Interviewer: One cysteine stands out at this site, the first in the Cys-Pro-Tyr-Cys motif of our target, a bacterial glutaredoxin. The binder is a nanobody, and each chain is numbered sequentially.

The target is: MKKFTIYTTNVCPYCVRAKALFDRKGFAYDELNAEDAKIREEMLAKSGGMRTVPQIFLGHIHIGGCDELYALEKDGKLDGMVEG

The starting binder is: EVQLVESGGGLVQPGGSLRLSCAASGRIDSSYEVAWYRQAPGKGRELVAGIVLGVPTAYADSVKGRFTISRDNAKNTLYLQMNSLRPEDTAVYYCVATRGRIPGGVPFGEEDFDYWGQGTLVTVSS

The two are predicted to dock like this:
Amino acid sequence: MKKFTIYTTNVCPYCVRAKALFDRKGFAYDELNAEDAKIREEMLAKSGGMRTVPQIFLGHIHIGGCDELYALEKDGKLDGMVEG
Amino acid sequence: EVQLVESGGGLVQPGGSLRLSCAASGRIDSSYEVAWYRQAPGKGRELVAGIVLGVPTAYADSVKGRFTISRDNAKNTLYLQMNSLRPEDTAVYYCVATRGRIPGGVPFGEEDFDYWGQGTLVTVSS
């Protein structure tokens, strides 16, 4: 079962919403806090320069933000992606 | 265009409560992220609470369980209810807003908020 990486900040409503989906679905994730400059540089490099949080990855696949995550769940695709 | 005016600051004893208000002049619709920052004397600005309509609110760890952010869209007003106040909560509190630019995401830095109020001082002292 693949594991998500979510980049967050200390105060981020959409981050709370994304993590709620992970928790509800029982998906494993690592949270990286982009308040730390080193983590922020990593997020920017991996996301192609995006300056918003959350930034969500499944392995090397860039899922996007909270809306992209929820769209995949609505389409029934997330479980298959996690399993593959 | 959008102007934000804070009120409700003042002097309060430790353990006390204050309710801050932020009146907006202009169109603050549901696509805006609105938040409260604070700046303690000699410190940098700290984001304390954020709200986007239809999304769970978020809080800094230092204020969780004590502060509640809320928004009255009909009155175009943002609130911060502050309970169990501590001396370390002493700061100028700023209401901030920006239009969401990325679906399902918010800016991660103070430089990315477009609109700032003038601030209201909260002093927690015996």
């Amino acid at each position: 079962m693949k594991k998500f990486t979510i980049y967050t900040t200390n105060v981020c409503p959409y981050c709370v919403r994304a993590k709620a989906l992970f928790d509800r679905k029982g998906f494993a994730y690592d949270e990286l806090n982009a308040e730390d400059a080193k983590i922020r540089e990593e997020m920017l490099a991996k996301s192609g320069g995006m300056r918003t949080v959350p930034q969500i990855f499944l392995g090397h696949i860039h899922i996007g933000g909270c809306d992209e995550l929820y769209a995949l769940e609505k389409d029934g695709k997330l479980d298959g992606m996690v399993e593959g | 265009e959008v102007q934000l005016v804070e009120s409700g600051g003042g002097l309060v004893q430790p353990g006390g409560s204050l309710r801050l208000s932020c009146a907006a002049s202009g169109r603050i619709d549901s696509s805006y992220e609105v938040a409260w920052y604070r700046q303690a004397p000699g410190k940098g600005r700290e984001l304390v609470a954020g709200i986007v309509l239809g999304v769970p609110t978020a809080y800094a760890d230092s204020v969780k369980g004590r502060f509640t952010i809320s928004r009255d869209n009909a009155k175009n007003t943002l609130y911060l209810q502050m309970n169990s106040l501590r001396p370390e909560d002493t700061a100028v509190y700023y209401c901030v807003a920006t239009r969401g630019r990325i679906p399902g995401g918010v800016p991660f830095g103070e430089e990315d908020f477009d609109y700032w109020g003038q601030g209201t001082l909260v002093t927690v002292s015996s």

How do they meet?

Designer: Every structure and outcome here is a computed prediction, with nothing measured in a lab. That cysteine, target Cys12, lies against binder Ala58 in CDR2 and Val106 in CDR3. CDR2 covers the area around target Pro13 and Tyr14, while CDR3 reaches target Arg40, Arg51, Val53 and Asp67. Each mutant is compared with the reference, the best design so far, initially the starting binder.

Interviewer: In CDR3, the backbone of Gly104 hydrogen-bonds to target Cys66 and Asp67. What does Gly104→Asn do?

Designer: It is predicted to be damaging. The mutant has no reliable placement, so its contacts are unknown. Glycine may allow a backbone shape or close approach that those hydrogen bonds need.

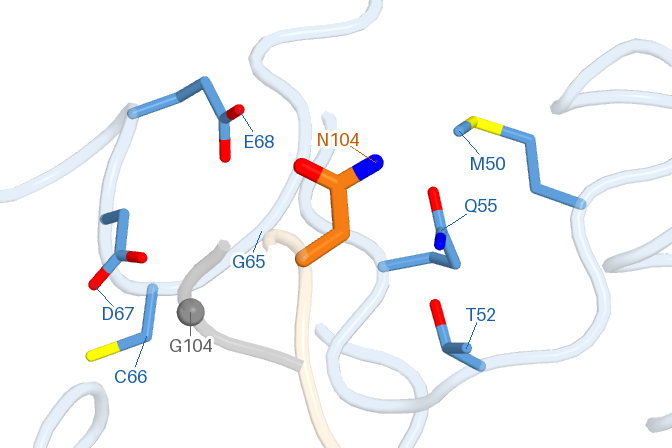
Gly104→Asn near target Gly65, Cys66 and Asp67, with the old side chain gray, the new one orange and target residues blue. The close-ups each come from a single predicted structure, whose polar contacts are dashed; some don't hold up in repeat predictions, and the text doesn't count them.

Interviewer: Asp112, also in CDR3, forms a salt bridge with target Arg51. How about Asp112→Trp?

Designer: That scores below the reference, and its binding geometry is uncertain. Tryptophan cannot supply the negative charge, and its bulky ring probably brings nothing to compensate.

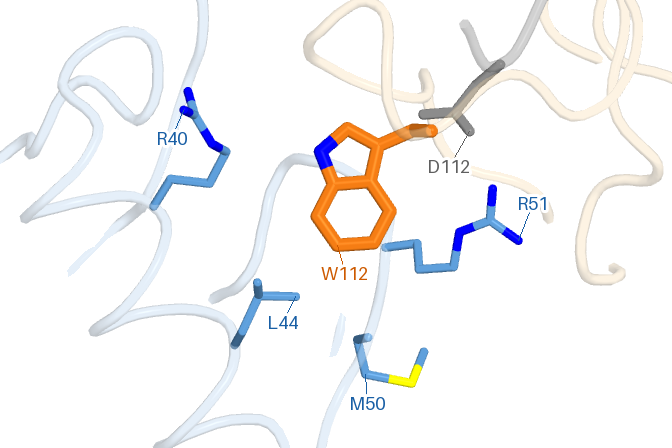
Asp112→Trp with target Arg40, Leu44, Met50 and Arg51.

Interviewer: Binder Glu111 pairs with the same arginine. What happens with Glu111→Asn?

Designer: The mutation is predicted to be tolerated, with no real gain, so the reference stands. Asn111 makes no lasting target contact, which suggests this salt bridge contributes little.

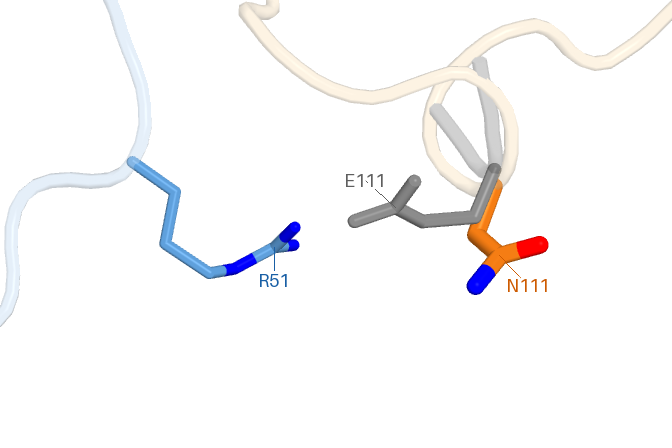
Glu111→Asn beside target Arg51.

Interviewer: Over in CDR2, Pro56 rests against target Val16. And Pro56→Glu?

Designer: It is computed to be unfavorable, and no dependable arrangement emerges. A carboxylate may be poorly suited to a spot beside a nonpolar valine.

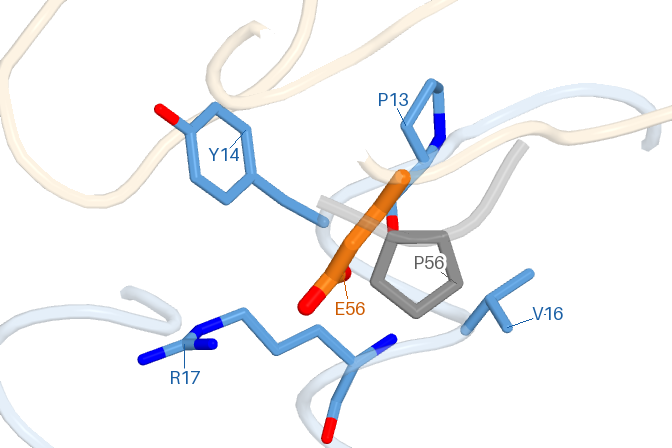
Pro56→Glu, laid onto the reference pose, near target Pro13, Val16 and Arg17.

Interviewer: Its neighbor Thr57 has no consistent target contact. How does Thr57→Leu fare?

Designer: It is predicted to destabilize the complex. The contacts don't explain why, and the mutant's position is unclear. Perhaps the beta-branched threonine supports the local strand shape.

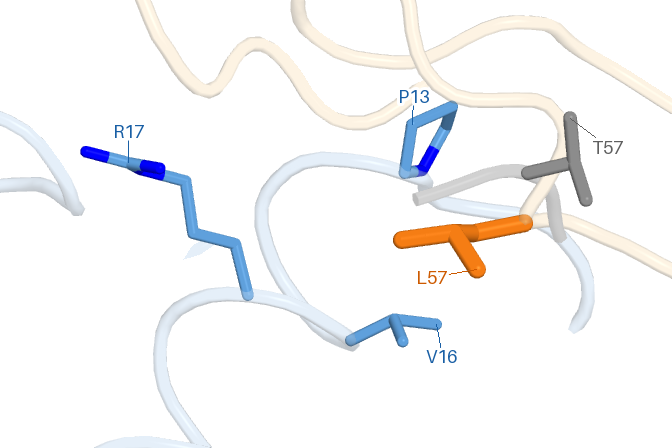
Thr57→Leu, superposed on the reference pose, with target Pro13, Val16 and Arg17.

Interviewer: Suppose binder Asp112, the partner of target Arg51, reverses its charge with Asp112→Lys?

Designer: That scores about level with the reference and is not carried forward. Lys112 has no stable target contact, and binder Glu111 loses its salt bridge too. However, binder Arg101 gains a salt bridge to target Asp67, plus packing and a hydrogen bond with target Tyr14. Those gains may offset the losses.

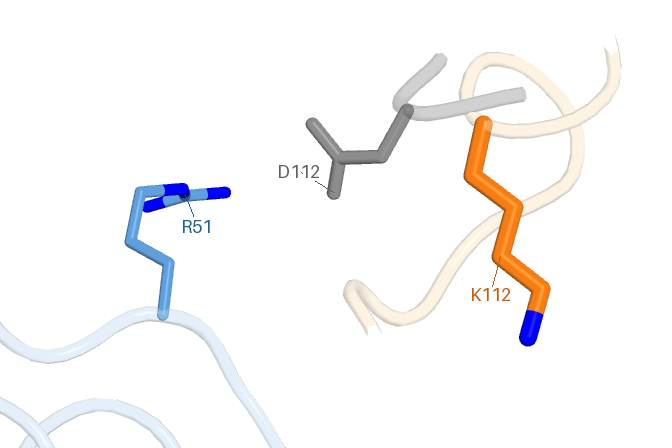
Asp112→Lys beside target Arg51.

Interviewer: Glu111→Asp keeps the binder's charge facing target Arg51 but shortens the side chain. What follows?

Designer: It is computed to be neutral, and glutamate stays. Asp111 doesn't hold the salt bridge, presumably for lack of reach. As with asparagine, losing that pairing seems to cost little.

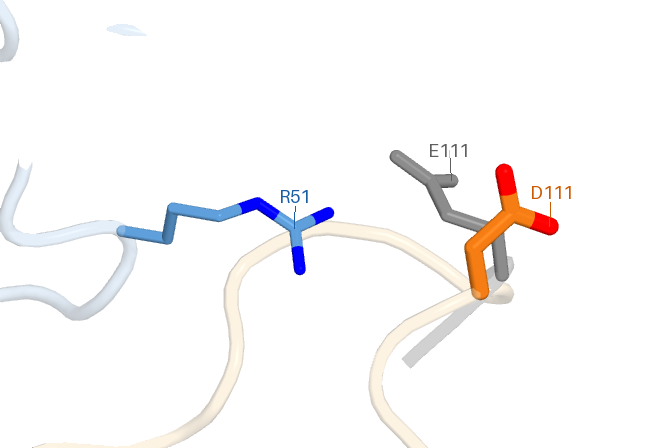
Glu111→Asp next to target Arg51.

Interviewer: Binder Val106 sits against target Cys12 and Tyr14 and shares a backbone hydrogen bond with target Val53. What about Val106→Leu?

Designer: The prediction is that it's damaging, with no trustworthy pose to inspect. Leucine is also hydrophobic, but it is longer and branches farther out, so it might push the paired backbones apart.

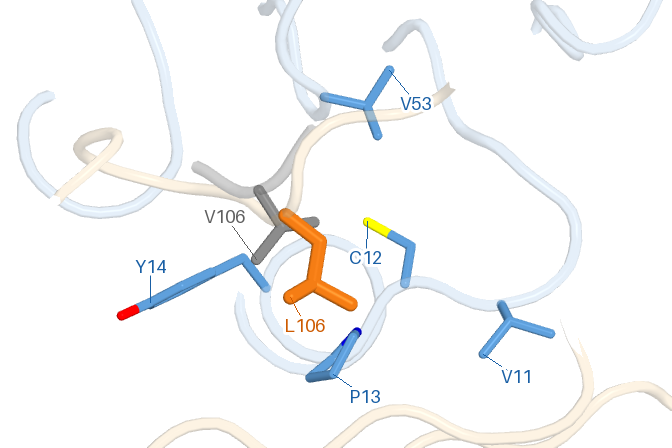
Val106→Leu among target Cys12, Pro13, Tyr14 and Val53.

Interviewer: Binder Gly105 only grazes target Tyr14, Thr52, Val53 and Pro54. Where does Gly105→Asp land?

Designer: It scores below the reference. Its contacts can't be assigned, but I suspect that a charge in this close, largely uncharged space gives up water without finding a partner.

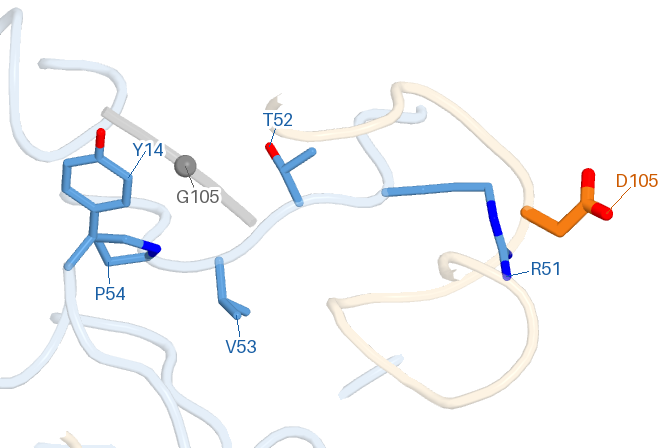
Gly105→Asp, overlaid on the reference pose, with target Tyr14, Thr52, Val53 and Pro54.

Interviewer: Tyr59 in CDR2 brushes target Asn10 and Val11. What is the effect of Tyr59→Leu?

Designer: It is computed to be unfavorable, leaving the binder's orientation in doubt. Such light contacts hardly account for that, though the aromatic ring might support the binder's own structure.

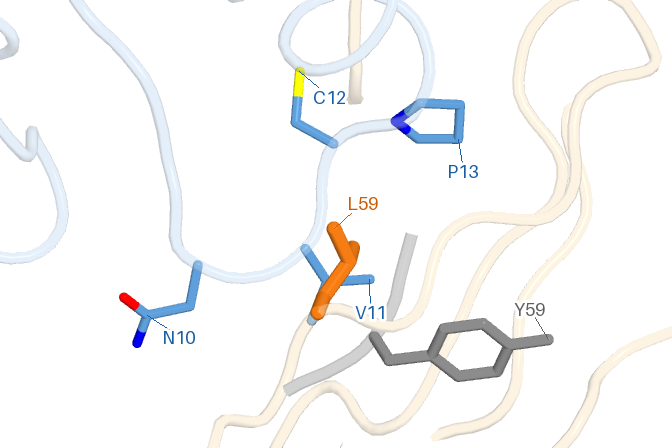
Tyr59→Leu, laid onto the reference pose, near target Asn10 and Val11.

Interviewer: Glu33 in CDR1 has no regular partner on the target. What comes of Glu33→Phe?

Designer: It scores far above the reference and replaces it. Phe33 packs against target Pro13, and binder Arg101 gains a salt bridge with target Asp67. Aromatic rings pair well with proline, so the likely benefit is a nonpolar cover for Pro13 where there was a charge. The salt bridge may contribute too.

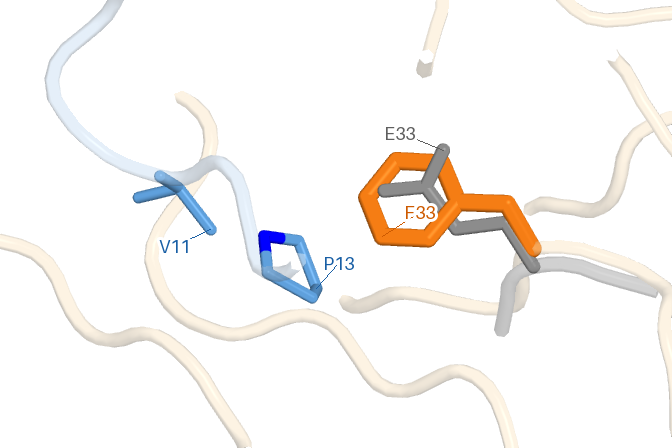
Glu33→Phe with target Val11 and Pro13.

Interviewer: With Phe33 in place, binder Val55 contacts target Pro13, Tyr14 and Arg17. How does Val55→Gly compare?

Designer: It is predicted to destabilize the complex. Gly55 keeps none of those contacts, and binder Pro56 loses target Val16. Binder Val52, Pro56 and Val106 all pick up target Pro13, but apparently that cannot replace the missing valine's packing.

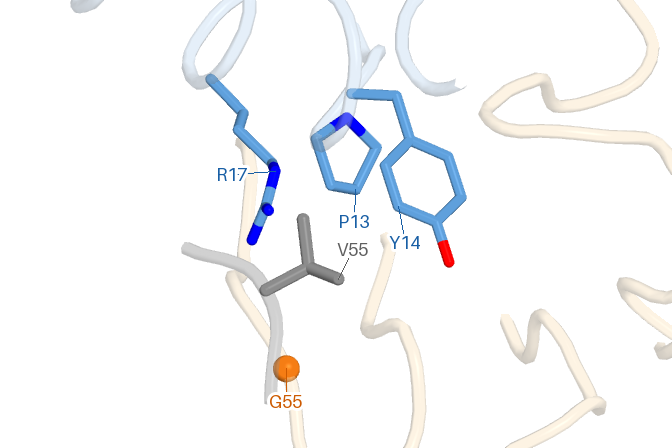
Val55→Gly facing target Pro13, Tyr14 and Arg17.

Interviewer: And Pro56→Gly, at the binder proline that leans on target Val16?

Designer: That is predicted to be advantageous, and it joins Phe33 in the reference. Gly56 just skims target Pro13, while binder Val52 gains packing there. Glycine may let CDR2 settle in a way that rigid proline or charged glutamate would not, although the glutamate mutant lacks Phe33, so that comparison is imperfect.

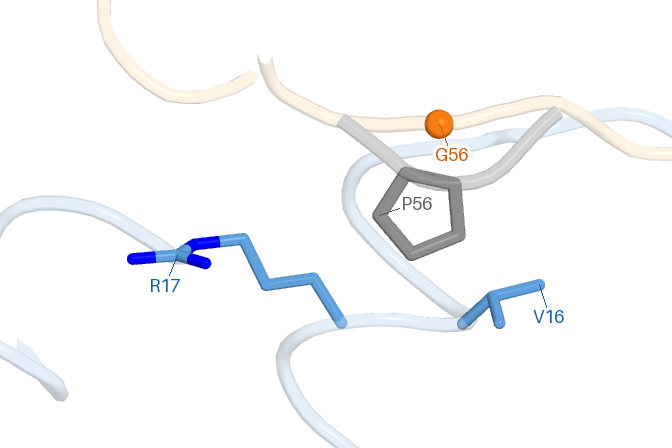
Pro56→Gly near target Val16 and Arg17.

Interviewer: Back in CDR3, Gly109 makes no persistent target contact. What does Gly109→Leu give?

Designer: It is computed to be favorable and becomes the reference. Leu109 lies against target Arg40, whose side chain has a hydrocarbon stretch that plausibly suits leucine. Binder Phe108 gains target Thr9 and Ala34 while leaving Leu44 and Arg51, and binder Val52 loses target Pro13. The benefit could come from the new contact, the rearrangement or both.

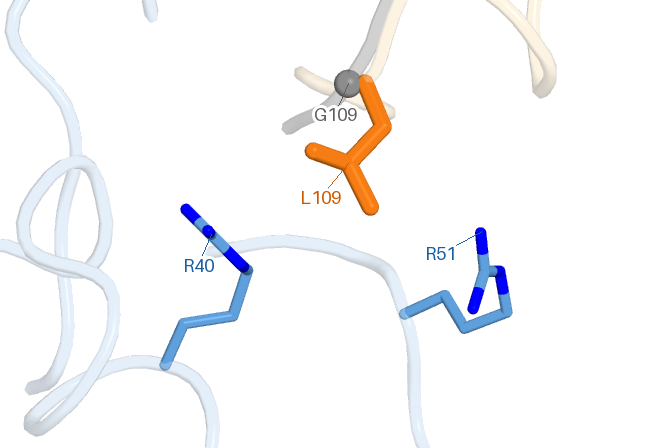
Gly109→Leu with target Arg40 and Arg51.

Interviewer: Binder Asp112 still pairs with target Arg51 in this reference. What about Asp112→Ser?

Designer: The mutant scores below the reference, so aspartate stays. Ser112 finds no steady partner. Binder Phe108 trades target Ala34 for Arg51, and binder Val52 regains target Pro13. The lost salt bridge probably matters unless something offsets it, and the Arg101 pairing that the lysine mutant gains is already present here.

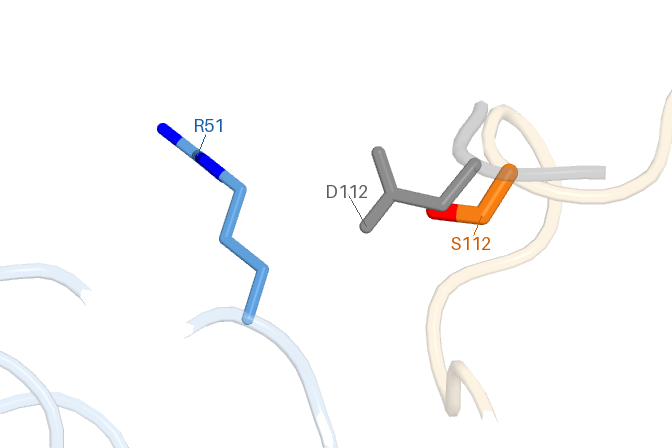
Asp112→Ser beside target Arg51.

Interviewer: Binder Ala58 nestles against target Val11, Cys12 and Pro13. How does Ala58→Gly turn out?

Designer: It is predicted to be tolerated, and the reference keeps alanine. Gly58 has only faint contact with those residues and target Asn10. The methyl group seems dispensable despite its central location.

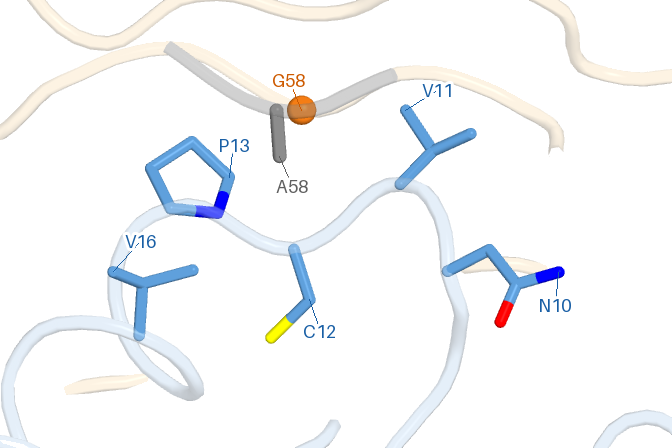
Ala58→Gly against target Asn10, Val11, Cys12 and Pro13.

Interviewer: Ile102 in CDR3 touches target Thr52. What happens with Ile102→Thr?

Designer: It scores much like the reference, which is unchanged. Thr102 packs against target Met50 instead. Binder Val52 gains target Pro13 and binder Pro103 gains target Asp67, while binder Arg101 loses its salt bridge. This part of the loop may have several comparable arrangements.

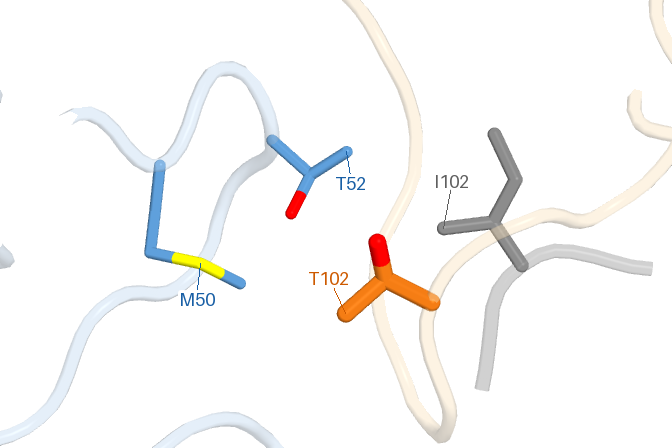
Ile102→Thr with target Met50 and Thr52.

Interviewer: Binder Gly105 remains in light contact with target Tyr14, Thr52, Val53 and Pro54. What does Gly105→Ala do?

Designer: It is predicted to stabilize the complex and is carried forward. Ala105 grazes the same residues, so the contacts offer no explanation. A methyl group could restrain the loop or fill a little space without the charge and bulk of aspartate.

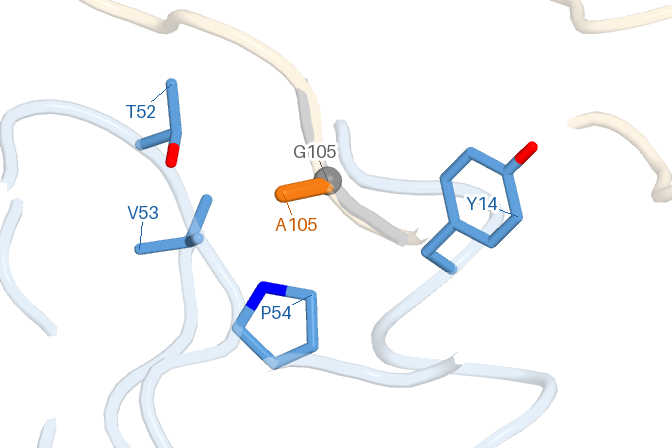
Gly105→Ala among target Tyr14, Thr52, Val53 and Pro54.

Interviewer: Which design ranks highest overall?

Designer: The one with Glu33→Phe + Pro56→Gly + Gly105→Ala + Gly109→Leu. It scores far above the starting binder, and its interface is predicted with confidence.

Its sequence is: EVQLVESGGGLVQPGGSLRLSCAASGRIDSSYFVAWYRQAPGKGRELVAGIVLGVGTAYADSVKGRFTISRDNAKNTLYLQMNSLRPEDTAVYYCVATRGRIPGAVPFLEEDFDYWGQGTLVTVSS

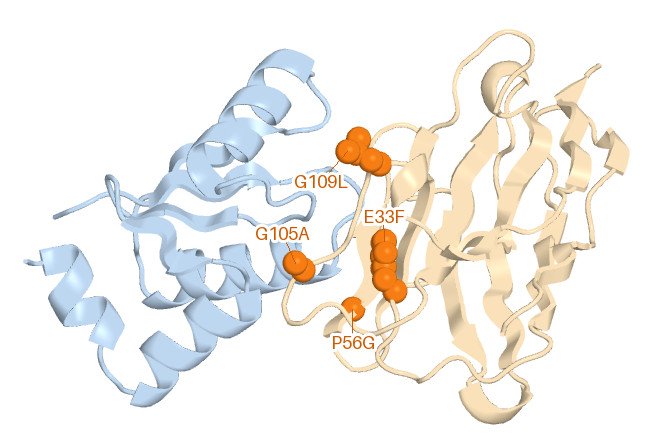
The whole final complex, with the target pale blue, the binder pale orange and side chains that differ from the start as orange spheres.

Interviewer: So what does this target want from a binder?

Designer: The predictions favor nonpolar cover around target Pro13 and Tyr14, especially from an aromatic ring at binder position 33 and valine at 55, with a flexible glycine at 56. Binder Leu47, Val52 and Ala58 extend that surface, with Leu47 reaching target Val11.

In CDR3, they favor compact residues where the backbones meet: Gly104 against target Cys66 and Asp67, alanine at 105, and Val106 against target Cys12, Tyr14 and Val53. Larger hydrophobic side chains fit farther along, with binder Phe108 among target Thr9, Ala34, Arg40, Met43, Thr52 and Val53, and binder Leu109 on Arg40. Binder Asp112 and Arg101 provide opposite charges for target Arg51 and Asp67, respectively. Binder positions 58, 102 and 111 appear more forgiving.

The changes to avoid in the binder, by these predictions, are asparagine at 104, an acidic residue at 56 or 105, leucine at 106, glycine at 55, and losing the charge at 112 without compensation. They also favor keeping Thr57 and Tyr59 over leucine, even though neither makes much contact with the target.